A binder for this site on the DUF2267 domain-containing protein has to deal with two kinds of chemistry at once. The surface is mostly helical and mixes nonpolar side chains, which favor burial, with charged and polar ones, which are costly to strip of water unless they find a partner.

The target sequence: MPHHGFYAKVCQGMPALIHQWLTHGRGDADRLALILAETARVAGLGDPGETPDGNTLSLWARGNGAEPPHWAVRTALFLLVQMPAKPVPDTDTEACAWAYCWLRNRDFHDRDAALAALPEHLREVMAPAITAAWNDRQGLRLV

The starting design, a 113-residue nanobody (VHH): EVQLVESGGGVVQPGGSLRLSCVASRIPFSKTYFAWYRQTPGNQRDWLATILREGLAFYADSVKGRFTVSRDNAKNTVYLQMNSLRPEDTALYYCRDLTRGYWGQGTLVTVSS

The two are predicted to dock like this:
């Protein structure tokens, strides 16, 4: 049963990741949704299709109905790791979502490379989640 | 009509630096998002960096830590500072008005011994 595994924590943490973008992105939700969709397109982090409105972004952040699409959470992480405010994940499930997206947004040769490529302020807080995400990516979640 | 003119390209040795400029005309520059792209023959244009009108910048992983985008609204100019250049950075570099989709003509950067 993979229900107690890493991916379950990832799914629980995805709304919090979107909420971090709403908190740190500065501006109204419609503008933040536009920046998210445009960034996904230029950075190749998935296809948003139509640009979501700010209400849709806010619903994703609450996690009480609409599941955030993977392009949105991947793009939010891509932006958050570059923010001058140096946001960090607040919970274990959020850290799992951050690590999941980190390993999807870029290819790494090994776990140590993935950890070293993180901004310095994230390396300690994310180290356990990066290890779990790395093992999950190698297919261990199917065992 | 919008005009974006890149300059500052040239030949540089590995490990060297260059600063590219993109001068924009006939647009509301201070309200415009800009991006830098590059292109090698036979390939699609690769996104490198975006700068928002507030000056906040985001980077592709391939250039993060080495390239810096900035803007000077008084001069209607976007810059790309490129440090620690590698041979794989050899490309035509384009500035783009992301708000309207316009492209510049490009400036060539060659990184070679």
């Amino acid at each position: 049963m993979p229900h107690h595994g890493f991916y379950a924590k990832v799914c629980q943490g995805m709304p919090a990741l979107i909420h971090q973008w709403l908190t740190h992105g500065r501006g109204d939700a419609d503008r933040l949704a536009l920046i998210l969709a445009e960034t996904a397109r230029v950075a190749g982090l998935g296809d948003p299709g139509e640009t979501p409105d700010g209400n849709t972004l806010s619903l994703w952040a609450r996690g009480n109905g609409a599941e955030p699409p993977h392009w949105a959470v991947r793009t939010a992480l891509f932006l958050l790791v570059q923010m001058p405010a140096k946001p960090v994940p607040d919970t274990d499930t959020e850290a799992c979502a951050w690590a999941y997206c980190w390993l999807r947004n870029r290819d790494f040769h090994d776990r140590d490379a993935a950890l070293a490529a993180l901004p310095e302020h994230l390396r300690e807080v994310m180290a356990p989640a990066i290890t779990a995400a790395w093992n999950d990516r190698q297919g261990l979640r199917l065992v | 009509e919008v005009q974006l003119v890149e300059s500052g390209g040239g030949v540089v040795q590995p490990g060297g630096s260059l600063r590219l400029s993109c001068v924009a005309s006939r647009i509301p520059f201070s309200k415009t998002y800009f991006a830098w792209y590059r292109q090698t023959p036979g390939n699609q244009r690769d996104w490198l960096a975006t700068i928002l009108r507030e000056g906040l910048a985001f980077y592709a992983d391939s250039v993060k830590g080495r390239f810096t985008v900035s803007r000077d609204n008084a001069k209607n100019t976007v810059y790309l500072q490129m440090n620690s250049l590698r041979p794989e950075d050899t490309a035509l570099y384009y500035c783009r008005d992301l708000t309207r989709g316009y492209w510049g003509q490009g400036t060539l950067v060659t990184v070679s011994s």

Every structure and every effect on binding described here is computed by a predictive model, not measured. Residues are numbered sequentially along each chain, not by an antibody scheme. Each variant is made from the running best and compared with it.

Variant R53Y/L98Y, modelled against the target, gives a large gain in predicted affinity. The starting design has no reliable placement, but this one settles onto the site. In CDR2, Tyr53 lies against target Arg26. In CDR3, Tyr98 rests on target Glu38 and Val42 and hydrogen-bonds to both the side chain and the backbone of Thr39. Tyrosine offers a hydroxyl that leucine lacks, which plausibly helps anchor the loop, although the two edits cannot be credited separately. Both are carried forward.

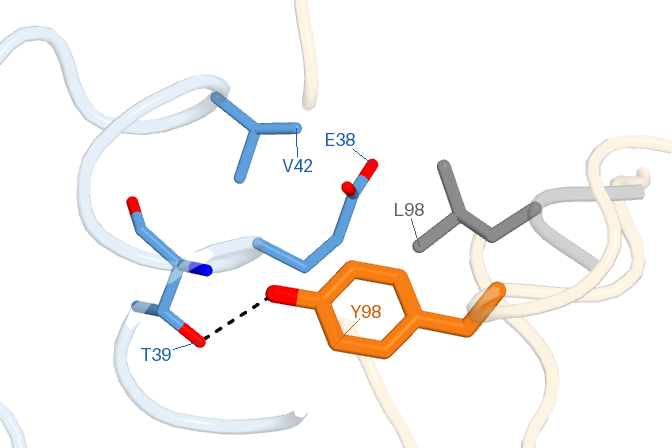
L98Y, with the old side chain in gray, the new one in orange, and target Glu38, Thr39 and Val42 in blue. Only one of the repeated predictions is pictured each time, with dashes for its possible hydrogen bonds; only those that persist from model to model count as bonds in the text.

L52V is expected to weaken the complex greatly. Leu52 in CDR2 makes a nonpolar contact with target Ile35, and with valine there the binder can no longer be placed with confidence. Valine is one carbon shorter and branches next to the backbone, so it may lack the reach or shape that this contact needs. Leu52 stays.

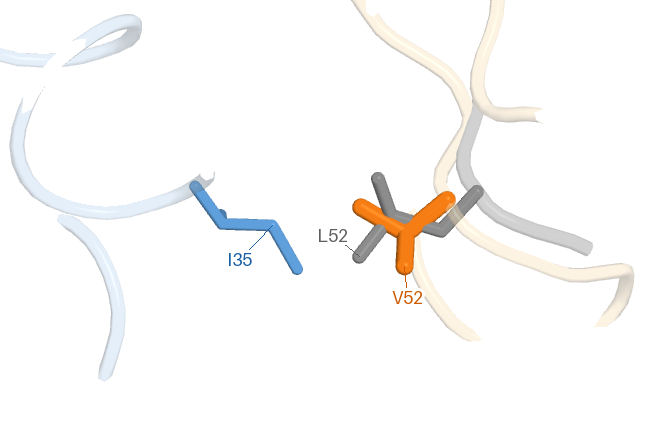
L52V beside target Ile35.

The Y33W variant is predicted to bind more weakly than the running best. Tyr33 in CDR1 sits against target Arg31 and Ile35 and hydrogen-bonds to the arginine, whereas the tryptophan variant has no dependable binding mode. The larger double ring may be hard to fit against this helix. The edit is dropped.

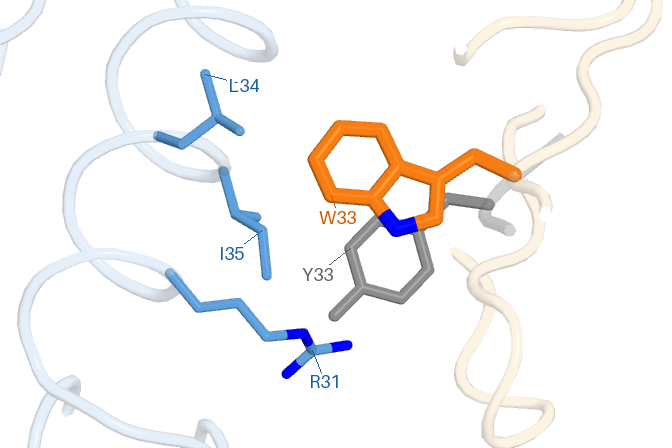
Y33W with target Arg31, Leu34 and Ile35.

For Y53P, the prediction is essentially no change in affinity. Proline gives up the tyrosine's contact with target Arg26 and only grazes Arg31. Elsewhere, binder Leu56 picks up target Pro84, and binder Phe58 trades target Thr39 for Trp21 and Met83. Binder Arg96 loses its salt bridge to target Glu38, and binder Tyr98 leaves target Val42. These gains and losses may roughly cancel, and the running best is unchanged.

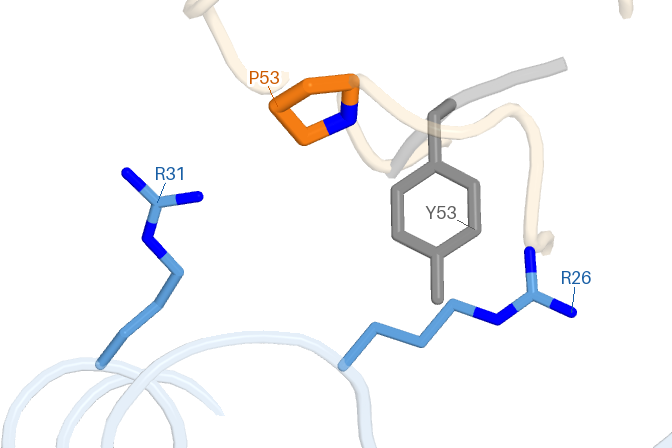
Y53P with target Arg26 and Arg31.

Y33I is expected to leave the complex much weaker. Isoleucine has neither the ring nor the hydroxyl with which Tyr33 meets target Arg31 and Ile35, and no convincing placement emerges. Nonpolar character alone is apparently not enough at this position, and the edit is not kept.

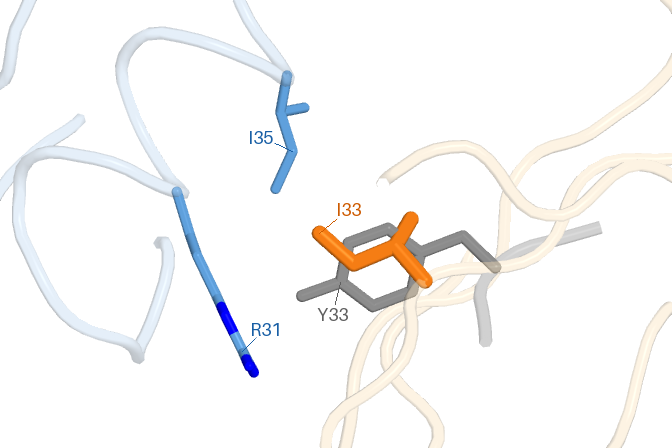
Y33I with target Arg31 and Ile35.

The Y53S variant is predicted to bind far more strongly than the running best. Serine drops the contact with target Arg26 and makes no persistent one of its own, while binder Leu56 comes to rest on target Pro84. A small polar residue may let CDR2 settle better than a bulky tyrosine or a rigid proline does. The contacts alone do not explain the gain, since Y53P also brings Leu56 to Pro84. Ser53 is carried forward.

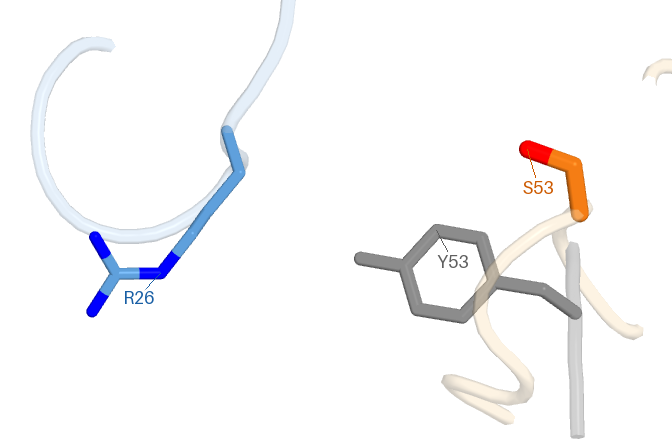
Y53S beside target Arg26.

Variant Y33T comes out with about the same computed affinity. Threonine only brushes target Arg31 and Ile35 and loses the hydrogen bond to the arginine, while binder Tyr37 gains a contact with target Val42, which may compensate. The aromatic ring therefore looks dispensable in this background. Threonine also branches next to the backbone, so branching alone cannot account for the Y33I result. The running best keeps Tyr33.

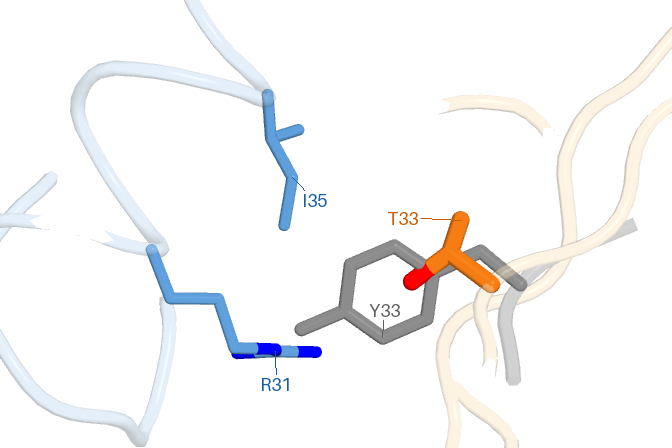
Y33T with target Arg31 and Ile35.

F58D/Y98I is expected to weaken the complex severely. In the running best, Phe58 in CDR2 covers target Thr39, Leu79 and Gln82, and Tyr98 hydrogen-bonds to that same threonine. The variant docks elsewhere: Asp58 forms a salt bridge with target Arg111, hydrogen-bonds to Thr131 and lies against Ala127, Pro128 and Thr131, while binder Ile98 meets target Glu124 and Val125. Losing two rings and bringing a charge to a partly nonpolar patch probably spoils the original site, though neither edit is isolated. Both are discarded.

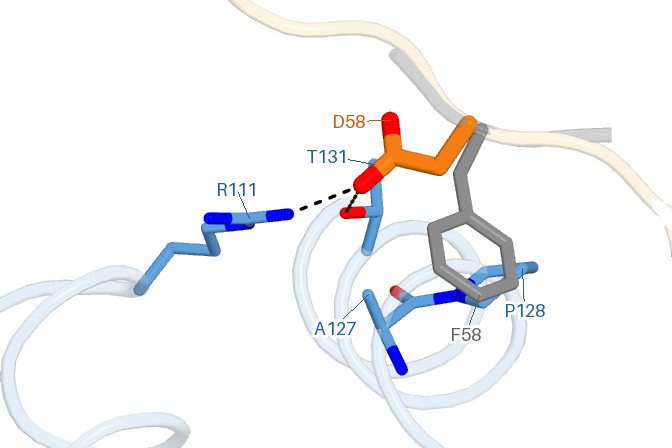
F58D with target Arg111, Ala127, Pro128 and Thr131, the old binder laid onto the new pose.

The T99I variant is predicted to show stronger binding than the running best. This CDR3 position touches target Leu34 both before and after the edit. Isoleucine keeps threonine's branched shape but replaces the hydroxyl with an ethyl group, likely a better match for a leucine side chain, which cannot hydrogen-bond. Ile99 is carried forward.

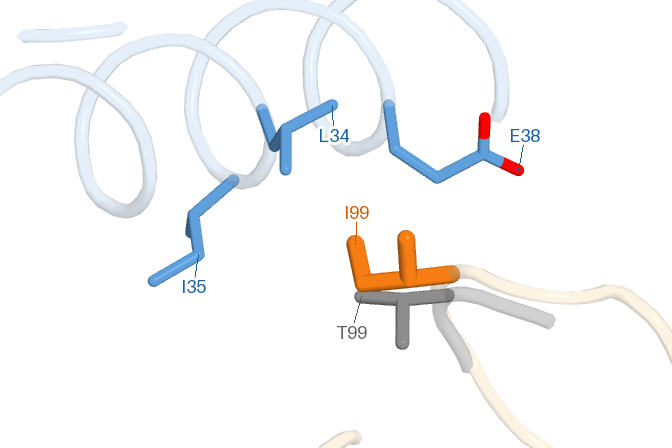
T99I with target Leu34, Ile35 and Glu38.

Variant Y33M/L56F brings a gain in predicted affinity. Met33 keeps the tyrosine's contacts with target Arg31 and Ile35. In CDR2, Leu56 reaches target Met83 and Pro84, and Phe56 extends that coverage to Leu79 and Gln82. Binder Glu54 also comes against target Arg26. The broader footprint of the phenyl ring is an attractive explanation, but the edits arrive together and the gain belongs to the pair. Both join the running best.

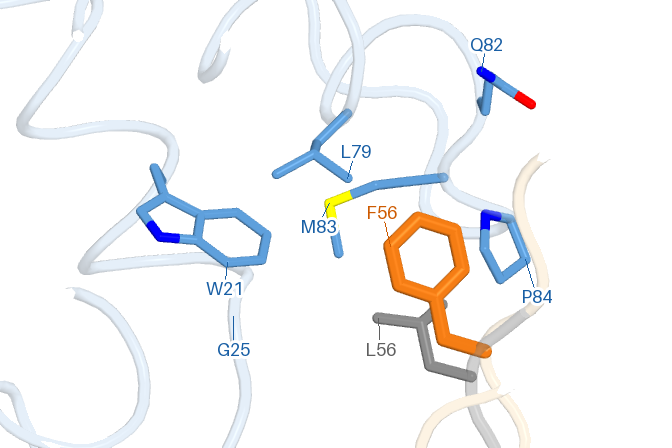
L56F with target Trp21, Gly25, Leu79, Gln82, Met83 and Pro84.

M33F is expected to leave the strength of the complex about unchanged. Phenylalanine lies on target Arg31 and Ile35 just as methionine does, which suggests that a flexible chain and a single ring cover this spot equally well. Met33 stays.

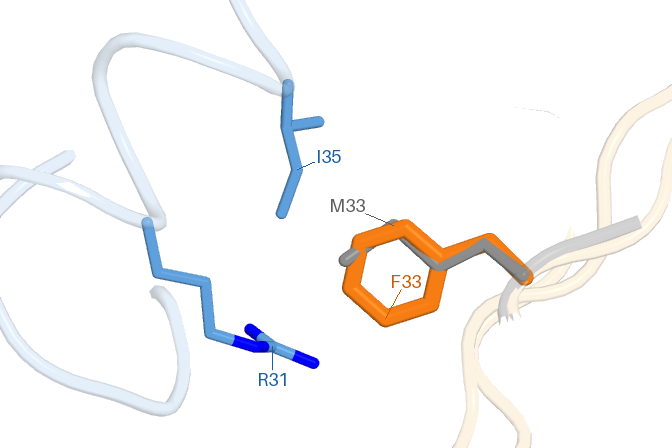
M33F with target Arg31 and Ile35.

The E54G/F58I variant is predicted to bind less well than the running best. Glu54 in CDR2 leans on target Arg26 and forms a salt bridge with Arg31, whereas glycine makes no lasting contact. Ile58 keeps target Leu79 and Gln82 but loses Thr39, and binder Phe56 slips off Leu79. A new hydrogen bond from the backbone of binder Lys31 to target Arg31 apparently does not make up for the lost charge pairing and packing. Neither edit is kept.

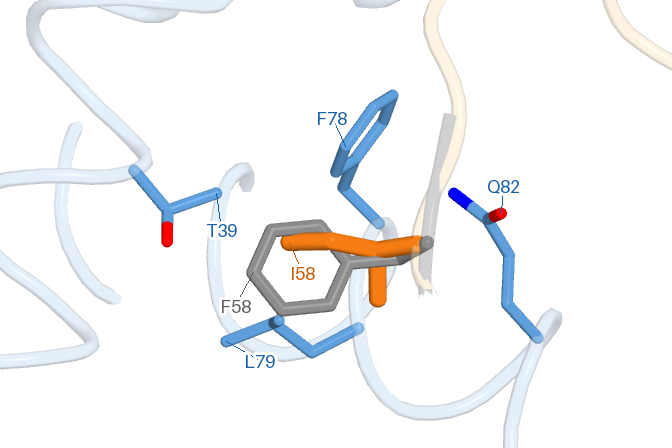
F58I with target Thr39, Phe78, Leu79 and Gln82.

Variant L52I/F58S shows a large loss in modelled affinity. Ile52 still meets target Ile35, but Ser58 loses target Thr39 and only skims Phe78, Leu79 and Gln82. Binder Phe56 exchanges target Gln82 for Trp21, and binder Glu54 leaves target Arg26. Serine probably leaves a gap where the ring sits in the running best, although altered branching at position 52 may also contribute. Both edits are dropped.

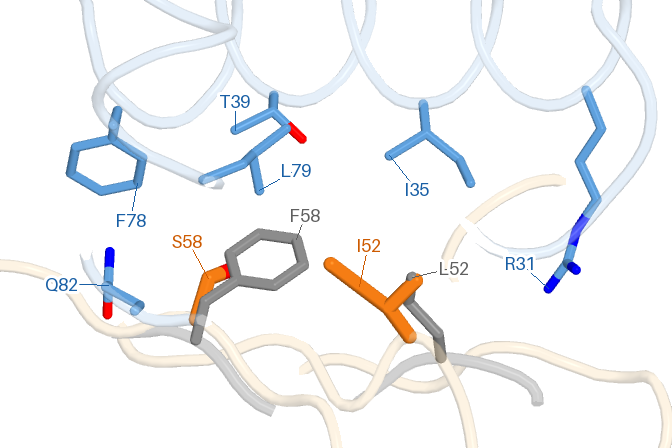
L52I/F58S with target Arg31, Ile35, Thr39, Phe78, Leu79 and Gln82.

E54L is expected to weaken the complex sharply. The edit removes the carboxylate that sits by target Arg26 and pairs with Arg31, and the binder's placement becomes uncertain. Leucine is similar in size to glutamate but cannot answer a positive charge, so the loss is most likely electrostatic. Glu54 stays.

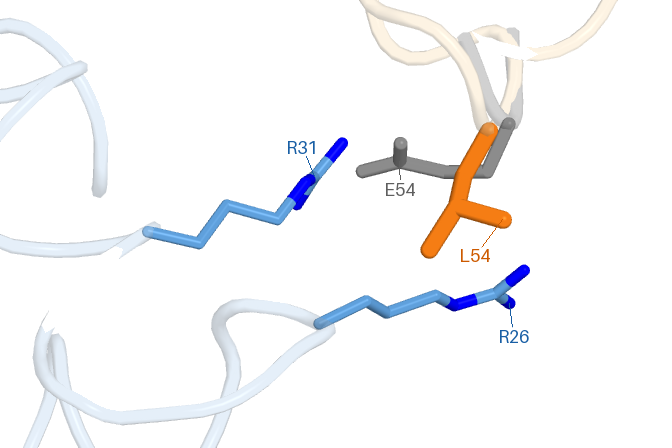
E54L with target Arg26 and Arg31, the variant laid onto the earlier design's pose.

The F58W variant is expected to bind far more weakly than the running best. Tryptophan retains the contacts with target Thr39, Leu79 and Gln82 and adds Ile35, but binder Phe56 loses its hold on Leu79. The larger ring may crowd the patch that the two aromatic residues share, so touching more of the target need not mean fitting it better. The edit is not kept.

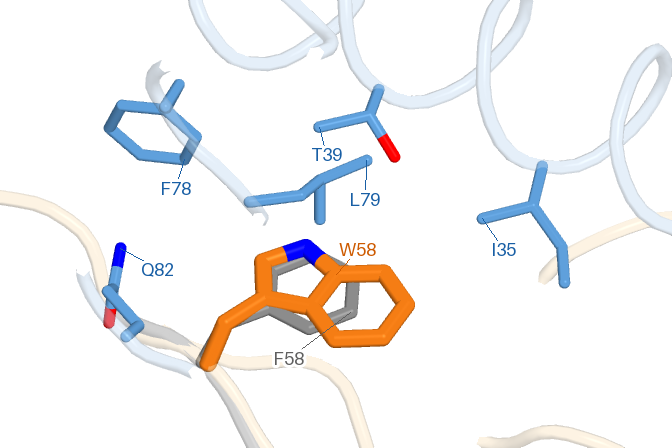
F58W with target Ile35, Thr39, Phe78, Leu79 and Gln82.

For F58L, the computed result is a loss in affinity. Leucine still reaches target Thr39, Leu79 and Gln82 and also touches Phe78, so no missing partner explains the drop. A flat ring may simply fill this space more closely than a branched aliphatic chain. Phe58 stays.

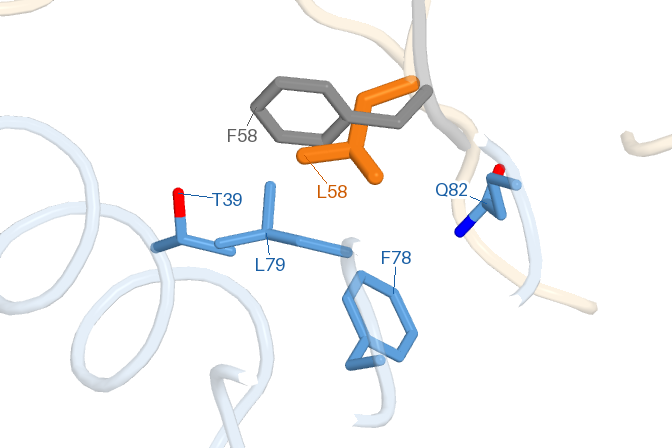
F58L with target Thr39, Phe78, Leu79 and Gln82.

The best design overall is the one produced by Y33M/L56F. Relative to the start it carries Y33M/R53S/L56F/L98Y/T99I, and it is predicted to bind far better, with a confidently modelled interface.

Its sequence: EVQLVESGGGVVQPGGSLRLSCVASRIPFSKTMFAWYRQTPGNQRDWLATILSEGFAFYADSVKGRFTVSRDNAKNTVYLQMNSLRPEDTALYYCRDYIRGYWGQGTLVTVSS

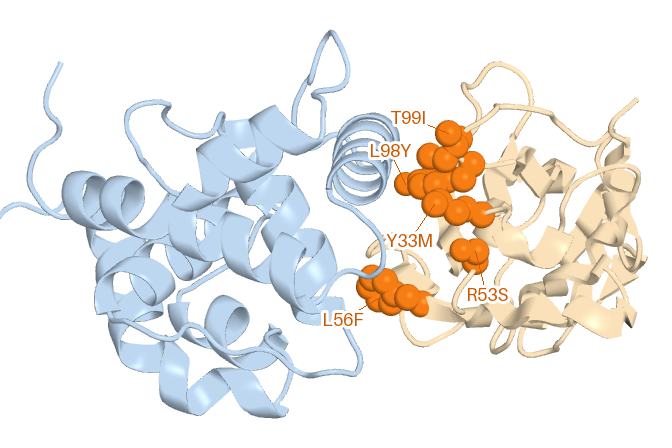
The whole final complex, with the target in pale blue, the binder in pale orange, and the side chains that differ from the start as orange spheres.

The predictions favor a binder that lays aromatic rings across this site and pairs the charges around them. Phe56 and Phe58 share target Leu79 and Gln82, the first extending to Met83 and Pro84 and the second to Thr39. Binder Tyr98 combines packing on target Glu38 and Val42 with hydrogen bonds to Thr39. Nonpolar side chains suit the neighboring helix surface, with binder Leu52 on target Ile35 and binder Ile99 on target Leu34. Position 33 is more forgiving: methionine and phenylalanine do about equally well, as do tyrosine and threonine in an earlier background.

Near target Arg26 and Arg31, the favored combination is an acidic residue at binder position 54 and a small serine at 53, which hydrogen-bonds to Arg31 in the final model. Other contacts are present but untested by edits. Binder Arg96 and framework Asp61 form salt bridges with target Glu38 and Arg106, respectively. Framework Trp47 covers target Val42, Ala43 and Phe78, and the backbone of binder Tyr59 hydrogen-bonds to target Gln82.

The predictions argue against shortening Leu52 to valine, removing the charge at 54, or placing tryptophan or isoleucine at 33. They also argue against replacing Phe58, since every variant that does so fares worse, whether the new side chain is larger, smaller or charged.